# Substitution by substitution: a nanobody against a GIY-YIG domain-containing protein

The target, a GIY-YIG domain-containing protein: MIDYIYLDKLINDCEIAKQSKPIRTYIYSSNDDLETFFDFYRAGLTQKNTSAIYIIKEINGDPKQTRSKFKQFKTNKEIACPKLNRDASEVLYVGSSSKNVINRLKQHILGTHSKTYALRLVNWFDGEYEIEIRTYDVSSNVLQLIEDNLAHNLQPAFGKIGGNNKSKKAEQNLELKNHPLN

The starting nanobody, numbered sequentially along its chain: DVQLVESGGGLVQPGGSLRLSCAASGFALIDYVMGWFRQAPGKEREFIGAINARRAFIYYAVSEKGRFTISRDNSKNTLYLQMNSLRPEDTAVYYCAAAGPTTYLDEPNAPIAYWGQGTLVTVSS

Predicted complex (target, then binder):
């Protein structure tokens, strides 16, 4: 006897994701002091807004040149880097964190933790960027659905493009990703 | 003798742009969290966004970044709201507000120290 408890939960989570709105949207500019921004962000945390989605976008740059620089950086280093997507985009990355978005952003900006899939902007990117951080009061499952839908719509230059990143066959000779599958 | 005075409101066509100003007197607005609210007829006052004290860290209640932009000119003691791609539903009285330097203006019961009198924005053909 087959039940549909798993599928029913997934459908419900999708409906919640469609109705969910951010509580607060922060804007960080790369011209500002990063640690002072993180102090400001921490001061605004409550028990209801620890989940966040972030969008990293280059400002006044050349997306094709940026893509080429990342491709070169990714080839010359034996560190974990996000997937290089087919098309250039001013949106560099879309991600989420249910607990500690500050640590995740440090990995992307400052290149901490060599085994974590992160942009590592300090190592190769010399342009201006902006980070939009949207906080939510949702479960980690719902947050992932919101991120997937947003990444699908924004088509970032690097990293996951939502739930259907690959068009067909299994991973392209890559091992398991460093981050868990949900 | 603290005062916040909004200006720049008026009638604008859909798709148009408008820049609102909020001039502060009696205090240095760099020492306060400064923000914008709006109130459409028959609706509750709605938080738009804010800029923190001392630093130019900005946050918005909704992702209005693409249409609305908050900025501050400390030399003129003035807060700005740039509104682009205006729609009829943006019709409202727009207010600026000031609060202590650790306040988040979008929280319930946020202690607002000063309110402006408001400036009317009408978006209509």
């Amino acid at each position: 006897m087959i039940d549909y408890i798993y599928l029913d939960k997934l459908i419900n989570d999708c409906e919640i994701a469609k109705q969910s709105k951010p509580i607060r949207t922060y804007i960080y500019s790369s011209n500002d002091d990063l640690e002072t921004f993180f102090d400001f962000y921490r001061a605004g945390l409550t028990q209801k807004n620890t989940s966040a989605i972030y969008i990293i976008k280059e400002i006044n740059g050349d997306p094709k040149q940026t893509r080429s620089k990342f491709k070169q950086f990714k080839t010359n280093k034996e560190i974990a880097c996000p997937k290089l997507n087919r098309d250039a985009s001013e949106v560099l990355y879309v991600g989420s964190s249910s607990k500690n978005v500050i640590n995740r952003l440090k990995q992307h900006i400052l290149g901490t933790h060599s085994k974590t899939y992160a942009l590592r902007l300090v190592n190769w990117f010399d342009g201006e960027y902006e980070i939009e951080i949207r906080t939510y009061d949702v479960s980690s499952n719902v947050l992932q659905l919101i991120e997937d839908n947003l990444a699908h719509n924004l088509q970032p230059a690097f990293g996951k493009i939502g739930g259907n990143n690959k068009s067909k066959k299994a991973e392209q000779n890559l091992e398991l990703k460093n981050h868990p599958l949900n | 003798d603290v005062q916040l005075v909004e200006s720049g409101g008026g009638l604008v066509q859909p798709g148009g742009s408008l820049r609102l100003s909020c001039a502060a007197s009696g205090f240095a607005l760099i020492d306060y969290v400064m923000g914008w609210f709006r109130q459409a007829p028959g609706k509750e006052r709605e938080f738009i966004g804010a800029i923190n004290a001392r630093r130019a860290f900005i946050y918005y209640a909704v992702s209005e970044k693409g249409r609305f932009t908050i900025s501050r000119d400390n030399s003129k003691n003035t807060l700005y709201l740039q509104m682009n791609s205006l729609r009829p539903e943006d019709t409202a009285v727009y207010y600026c507000a000031a609060a202590g330097p650790t306040t988040y203006l979008d929280e319930p019961n946020a202690p607002i120290a000063y309110w402006g009198q408001g400036t009317l924005v009408t978006v209509s053909s």

Every structure and binding effect here is computed, not measured.

## Step 1: F57E

The predicted effect of F57E on binding is negative. In the starting design, our first template, F57 in the binder's CDR2 loop rests against the target's loop residue D32 and helix residues T36, F37 and F40. The glutamate variant has no reliable pose, plausibly because a negative charge sits poorly beside D32 and those aromatic rings.

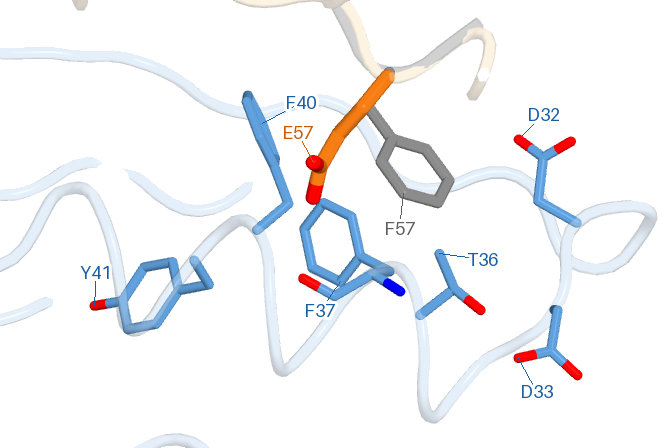
F57E laid onto the template's pose, with the old side chain in gray, the new one in orange, and target residues including D32, F37 and F40 in blue. Only one of the repeated predictions is pictured each time, with dashes for its possible hydrogen bonds; some don't hold up in repeat predictions, and the text doesn't count them.

## Step 2: R55K+Y104R+D106I

With R55K+Y104R+D106I in place, the binder is predicted to underperform the template. Before the change, its R55 in CDR2 touches target T36. In CDR3, Y104 lies against target R24, Y26, F40 and G44, while D106 forms a salt bridge with R24.

The variant cannot be placed with confidence. Adding a positive charge near R24 while removing a negative one may be the problem, though the effects are not separated here.

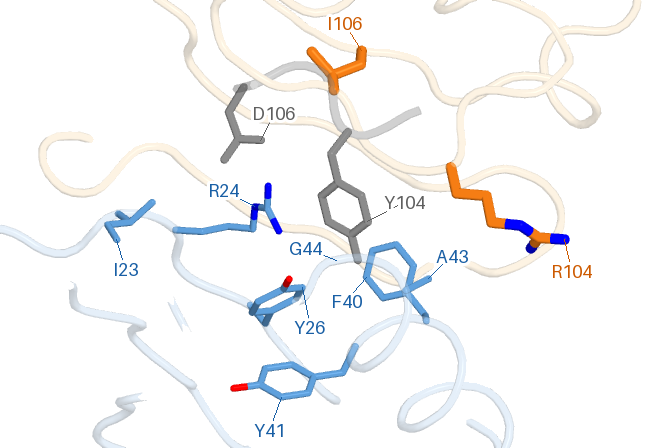
Y104R and D106I overlaid on the template's pose, near target R24, Y26 and F40.

## Step 3: F57R

According to the prediction, F57R makes the binder bind the target worse. The phenylalanine's contacts with the target helix give way to an uncertain pose. Arginine could in principle pair with target D32, but both charges have now fared badly, suggesting that the greasy surface of F37 and F40 matters more.

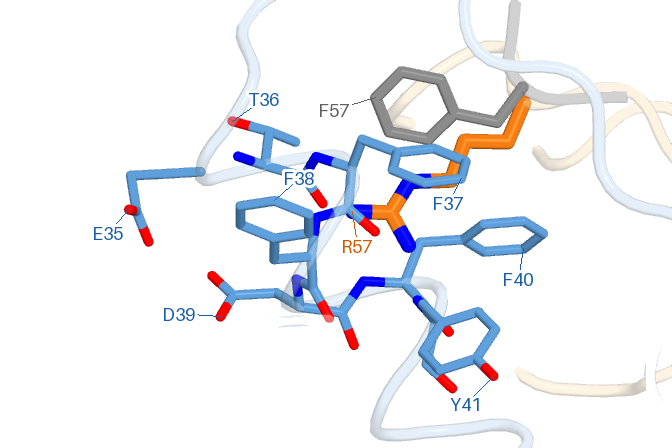
F57R superimposed on the template's pose, beside target T36, F37 and F40.

## Step 4: D106T

The D106T form of the binder is expected to grip the target less tightly. In the template, binder D106 and E107 both form salt bridges with target R24. Neutral threonine cannot supply that pairing, and no dependable pose emerges, so E107 alone is probably not enough.

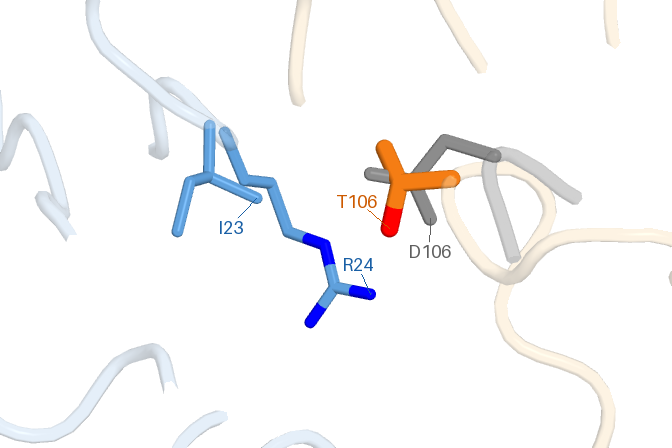
D106T laid onto the template's pose, with target I23 and R24.

## Step 5: N52W+F57L+Y104V

It seems from the modelling that N52W+F57L+Y104V binds less strongly than the template. Binder N52 in CDR2, F57 and Y104 all touch target F40. Enlarging the first and shrinking the others may spoil the fit around that ring, but the new pose is unresolved and no single substitution can be blamed.

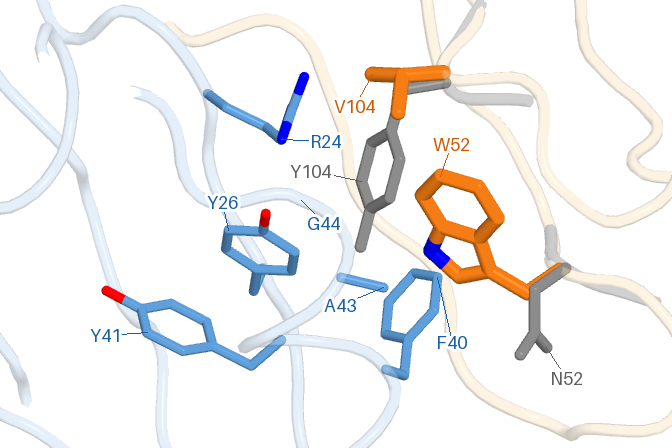
Y104V and N52W overlaid on the template's pose, around target R24, Y26 and F40.

## Step 6: F57L

On its own, F57L has a negative computed effect on binding. Leucine keeps the position hydrophobic, yet the packing against target T36, F37 and F40 is replaced by no clear arrangement. Greasiness is apparently not sufficient, and a branched side chain may fit awkwardly where the flat ring lies.

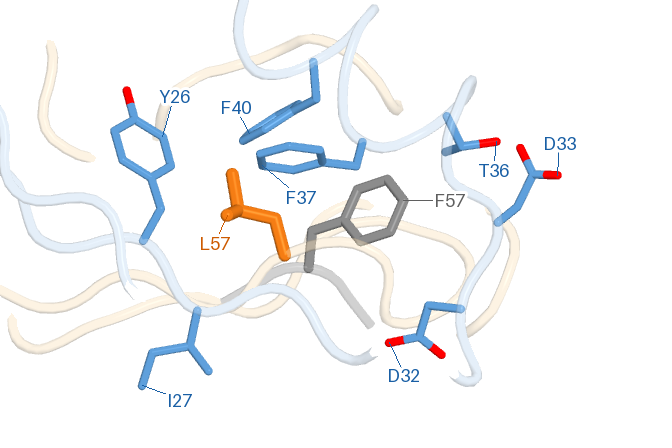
F57L among target D32, T36, F37 and F40.

## Step 7: F57Q

With F57Q in place, the modelled binder falls short of the template and finds no convincing position on the target. Glutamine is uncharged, but its amide needs hydrogen-bond partners. Target F37 and F40, which suit the original phenylalanine, probably offer little in return for the water it would shed.

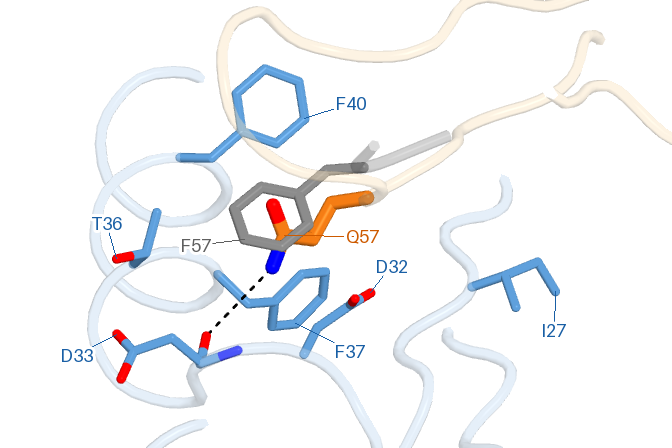
F57Q facing target D32, T36, F37 and F40.

## Step 8: F57L+I58V+Y104Q

Together, F57L+I58V+Y104Q make for a worse binder in the prediction, with no trustworthy pose. The template's I58, in CDR2, makes a backbone-to-backbone hydrogen bond with target strand residue I27, which valine could in principle keep. The other substitutions remove the binder's rings at 57 and 104 from around target F40. Since F57L is unfavorable alone, this says little about its companions.

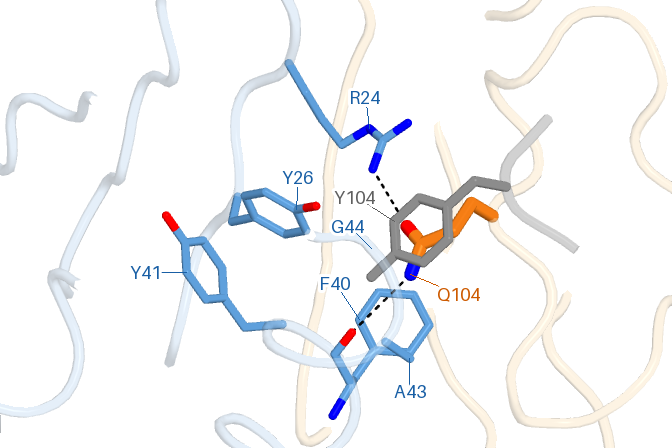
Y104Q near target R24, Y26, F40 and G44.

## Step 9: Y104L

The Y104L form is predicted to hold the target less tightly. The binder's tyrosine spans target strand residues R24 and Y26 and helix residues F40 and G44, and hydrogen-bonds to the F40 backbone. With leucine the placement becomes uncertain, perhaps because a shorter, nonplanar side chain cannot cover both surfaces.

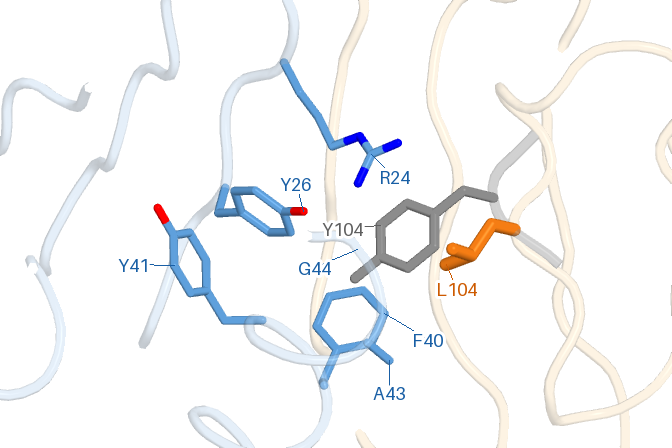
Y104L with target R24, Y26, F40 and G44.

## Step 10: N52L

The N52L variant seems, by computation, to bind about as strongly as the template. Leucine leans on target F40 just as asparagine does, and binder Y104 gains a hydrogen bond to target Y26. Neither the greasier side chain nor that bond brings an evident benefit, so the starting design remains the template.

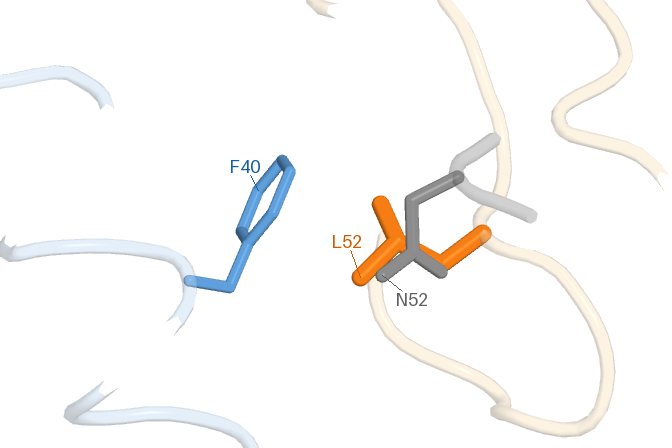
N52L beside target F40.

## Step 11: F57A

The predicted effect of F57A on binding is neutral, and the template keeps F57. Alanine still touches target F37 and F40 but no longer reaches D32 or T36. Binder A56 now settles against T36 and F37, binder V62 meets target K21, and binder R55 leaves T36.

A ring at 57 is therefore not essential. A tiny side chain may let the loop shift and compensate in a way that leucine and the long polar residues do not.

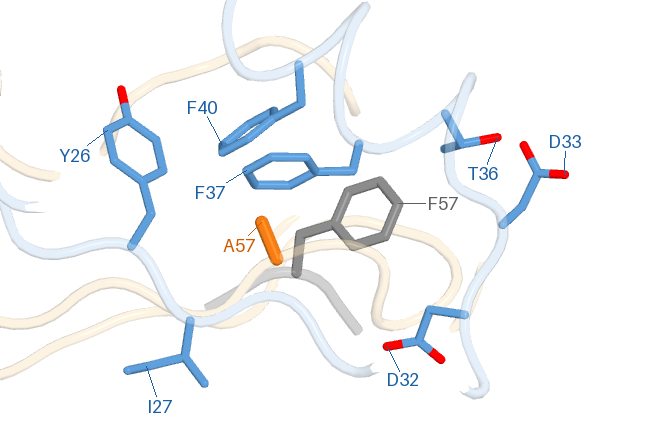
F57A with target D32, T36, F37 and F40.

## Step 12: I58L

With I58L in place, the binder is predicted to outbind the template, and this variant becomes the new template. Position 58 keeps its backbone hydrogen bond to target I27. Elsewhere, binder Y104 gains a hydrogen bond to target Y26, and binder R55 loses touch with target T36.

Each of those shifts also appears in a neutral step, so the contacts do not explain the gain. Moving the side chain's branch point away from the backbone may ease the fit beside I27.

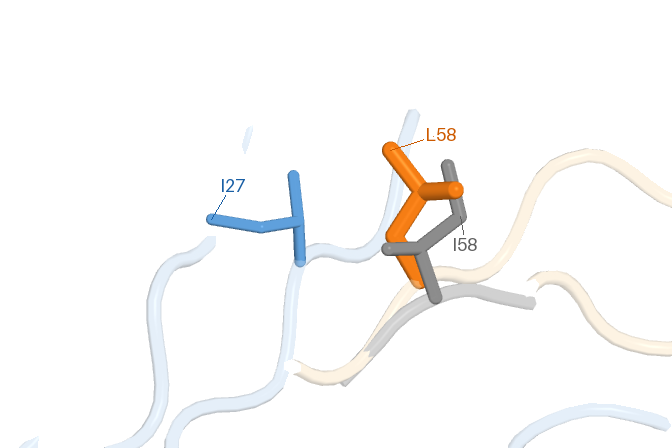
I58L next to target I27.

## Step 13: F57I+L58I+P101W

In the model, F57I+L58I+P101W makes the binder bind worse and leaves its pose in doubt. It undoes the favorable leucine opposite target I27 and puts a branched residue where F57 meets target T36, F37 and F40. It also swaps CDR3's P101, which only grazes target F40, for bulky tryptophan. Any of these could contribute, and the I58L template stays.

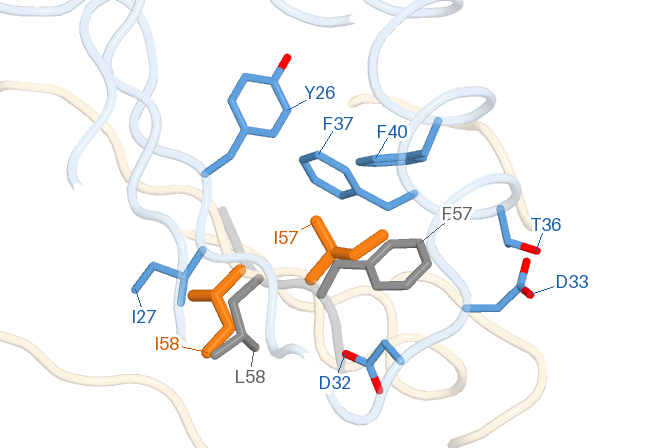
F57I and L58I near target I27, T36, F37 and F40.

## Step 14: F57W

The F57W form is computed to grip the target more tightly, and it is carried forward. In the I58L template, F57 contacts target T36, F37 and F40. Tryptophan keeps these and also reaches target D32, which gains a hydrogen bond from the backbone of binder A56. The broader flat ring probably covers this patch more fully.

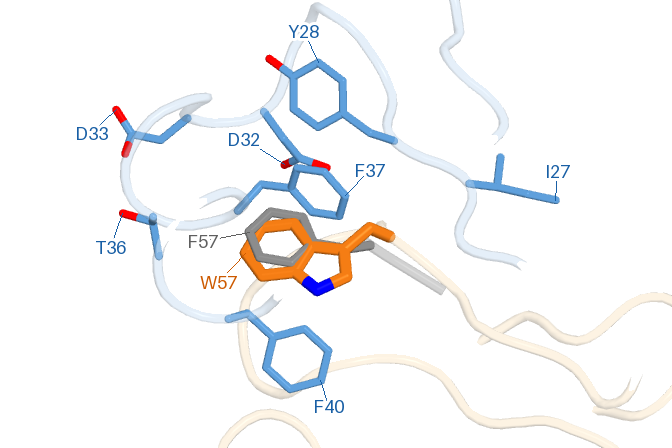
F57W against target D32, T36, F37 and F40.

## Step 15: A56G+W57F+Y104F

It seems from the prediction that A56G+W57F+Y104F binds more strongly than the template, which it replaces. Binder G56 loses alanine's backbone hydrogen bond to target D32 and makes no lasting contact, while the restored F57 touches the same residues as tryptophan. F104 gives up tyrosine's hydrogen bonds and its contact with target Y26, keeps R24, F40 and G44, and adds A43.

The hydroxyl at 104 thus looks dispensable here. The bare ring may sit better against the helix, or glycine may let CDR2 relax, but no substitution can take the credit alone.

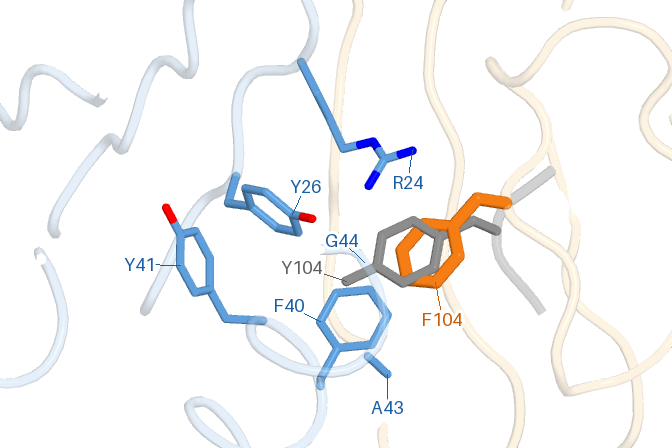
Y104F among target R24, F40, A43 and G44.

## Step 16: R55A

The effect of R55A on predicted binding is positive, and the substitution is kept. In the template, binder R55 is back against target T36, whereas alanine only brushes it. Less contact does not itself explain an improvement, but a long, charged side chain may cost more to immobilize and desolvate than that contact repays.

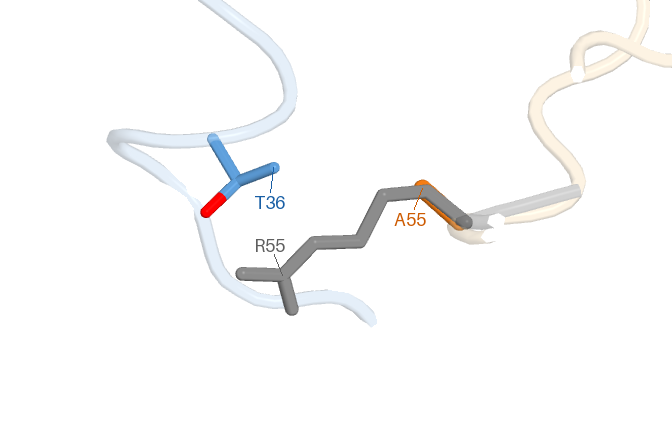
R55A beside target T36.

## The resulting design: R55A+A56G+I58L+Y104F

The best design in the series is predicted to bind far better than the start, and its interface is modelled with confidence.

Its sequence: DVQLVESGGGLVQPGGSLRLSCAASGFALIDYVMGWFRQAPGKEREFIGAINARAGFLYYAVSEKGRFTISRDNSKNTLYLQMNSLRPEDTAVYYCAAAGPTTFLDEPNAPIAYWGQGTLVTVSS

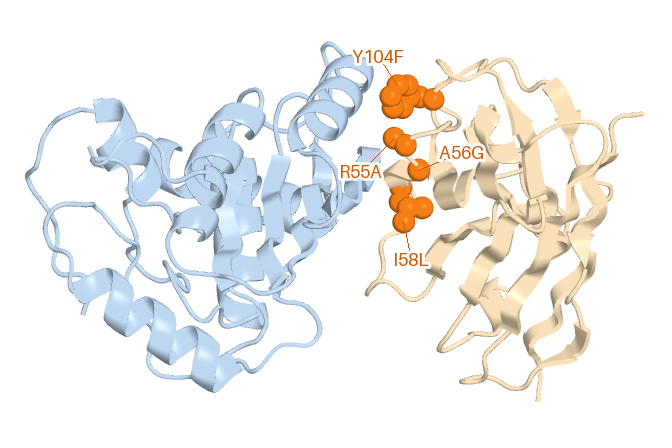
The whole final complex, with the target in pale blue, the binder in pale orange, and side chains that differ from the start as orange spheres.

## What this target wants from a binder

The predictions favor aromatic rings around target F40, supplied by binder positions 57, 59 and 104. At 57, phenylalanine and tryptophan both serve and alanine is tolerated. At 104, the best design has phenylalanine, whose ring reaches from target R24 to the helix. Position 52 also touches F40 and accepts asparagine or leucine.

Along the target's strand, the models pair the backbones of binder 58 and Y60 with I27 and T25, and prefer leucine to isoleucine at 58. They keep the binder's acidic D106 and E107 beside target R24. They also favor alanine over arginine at 55, with glycine at 56 supported only in combination.

The changes to avoid, on these predictions, are a charge, glutamine or leucine at 57, giving up the ring at 104, and removing the negative charge at 106.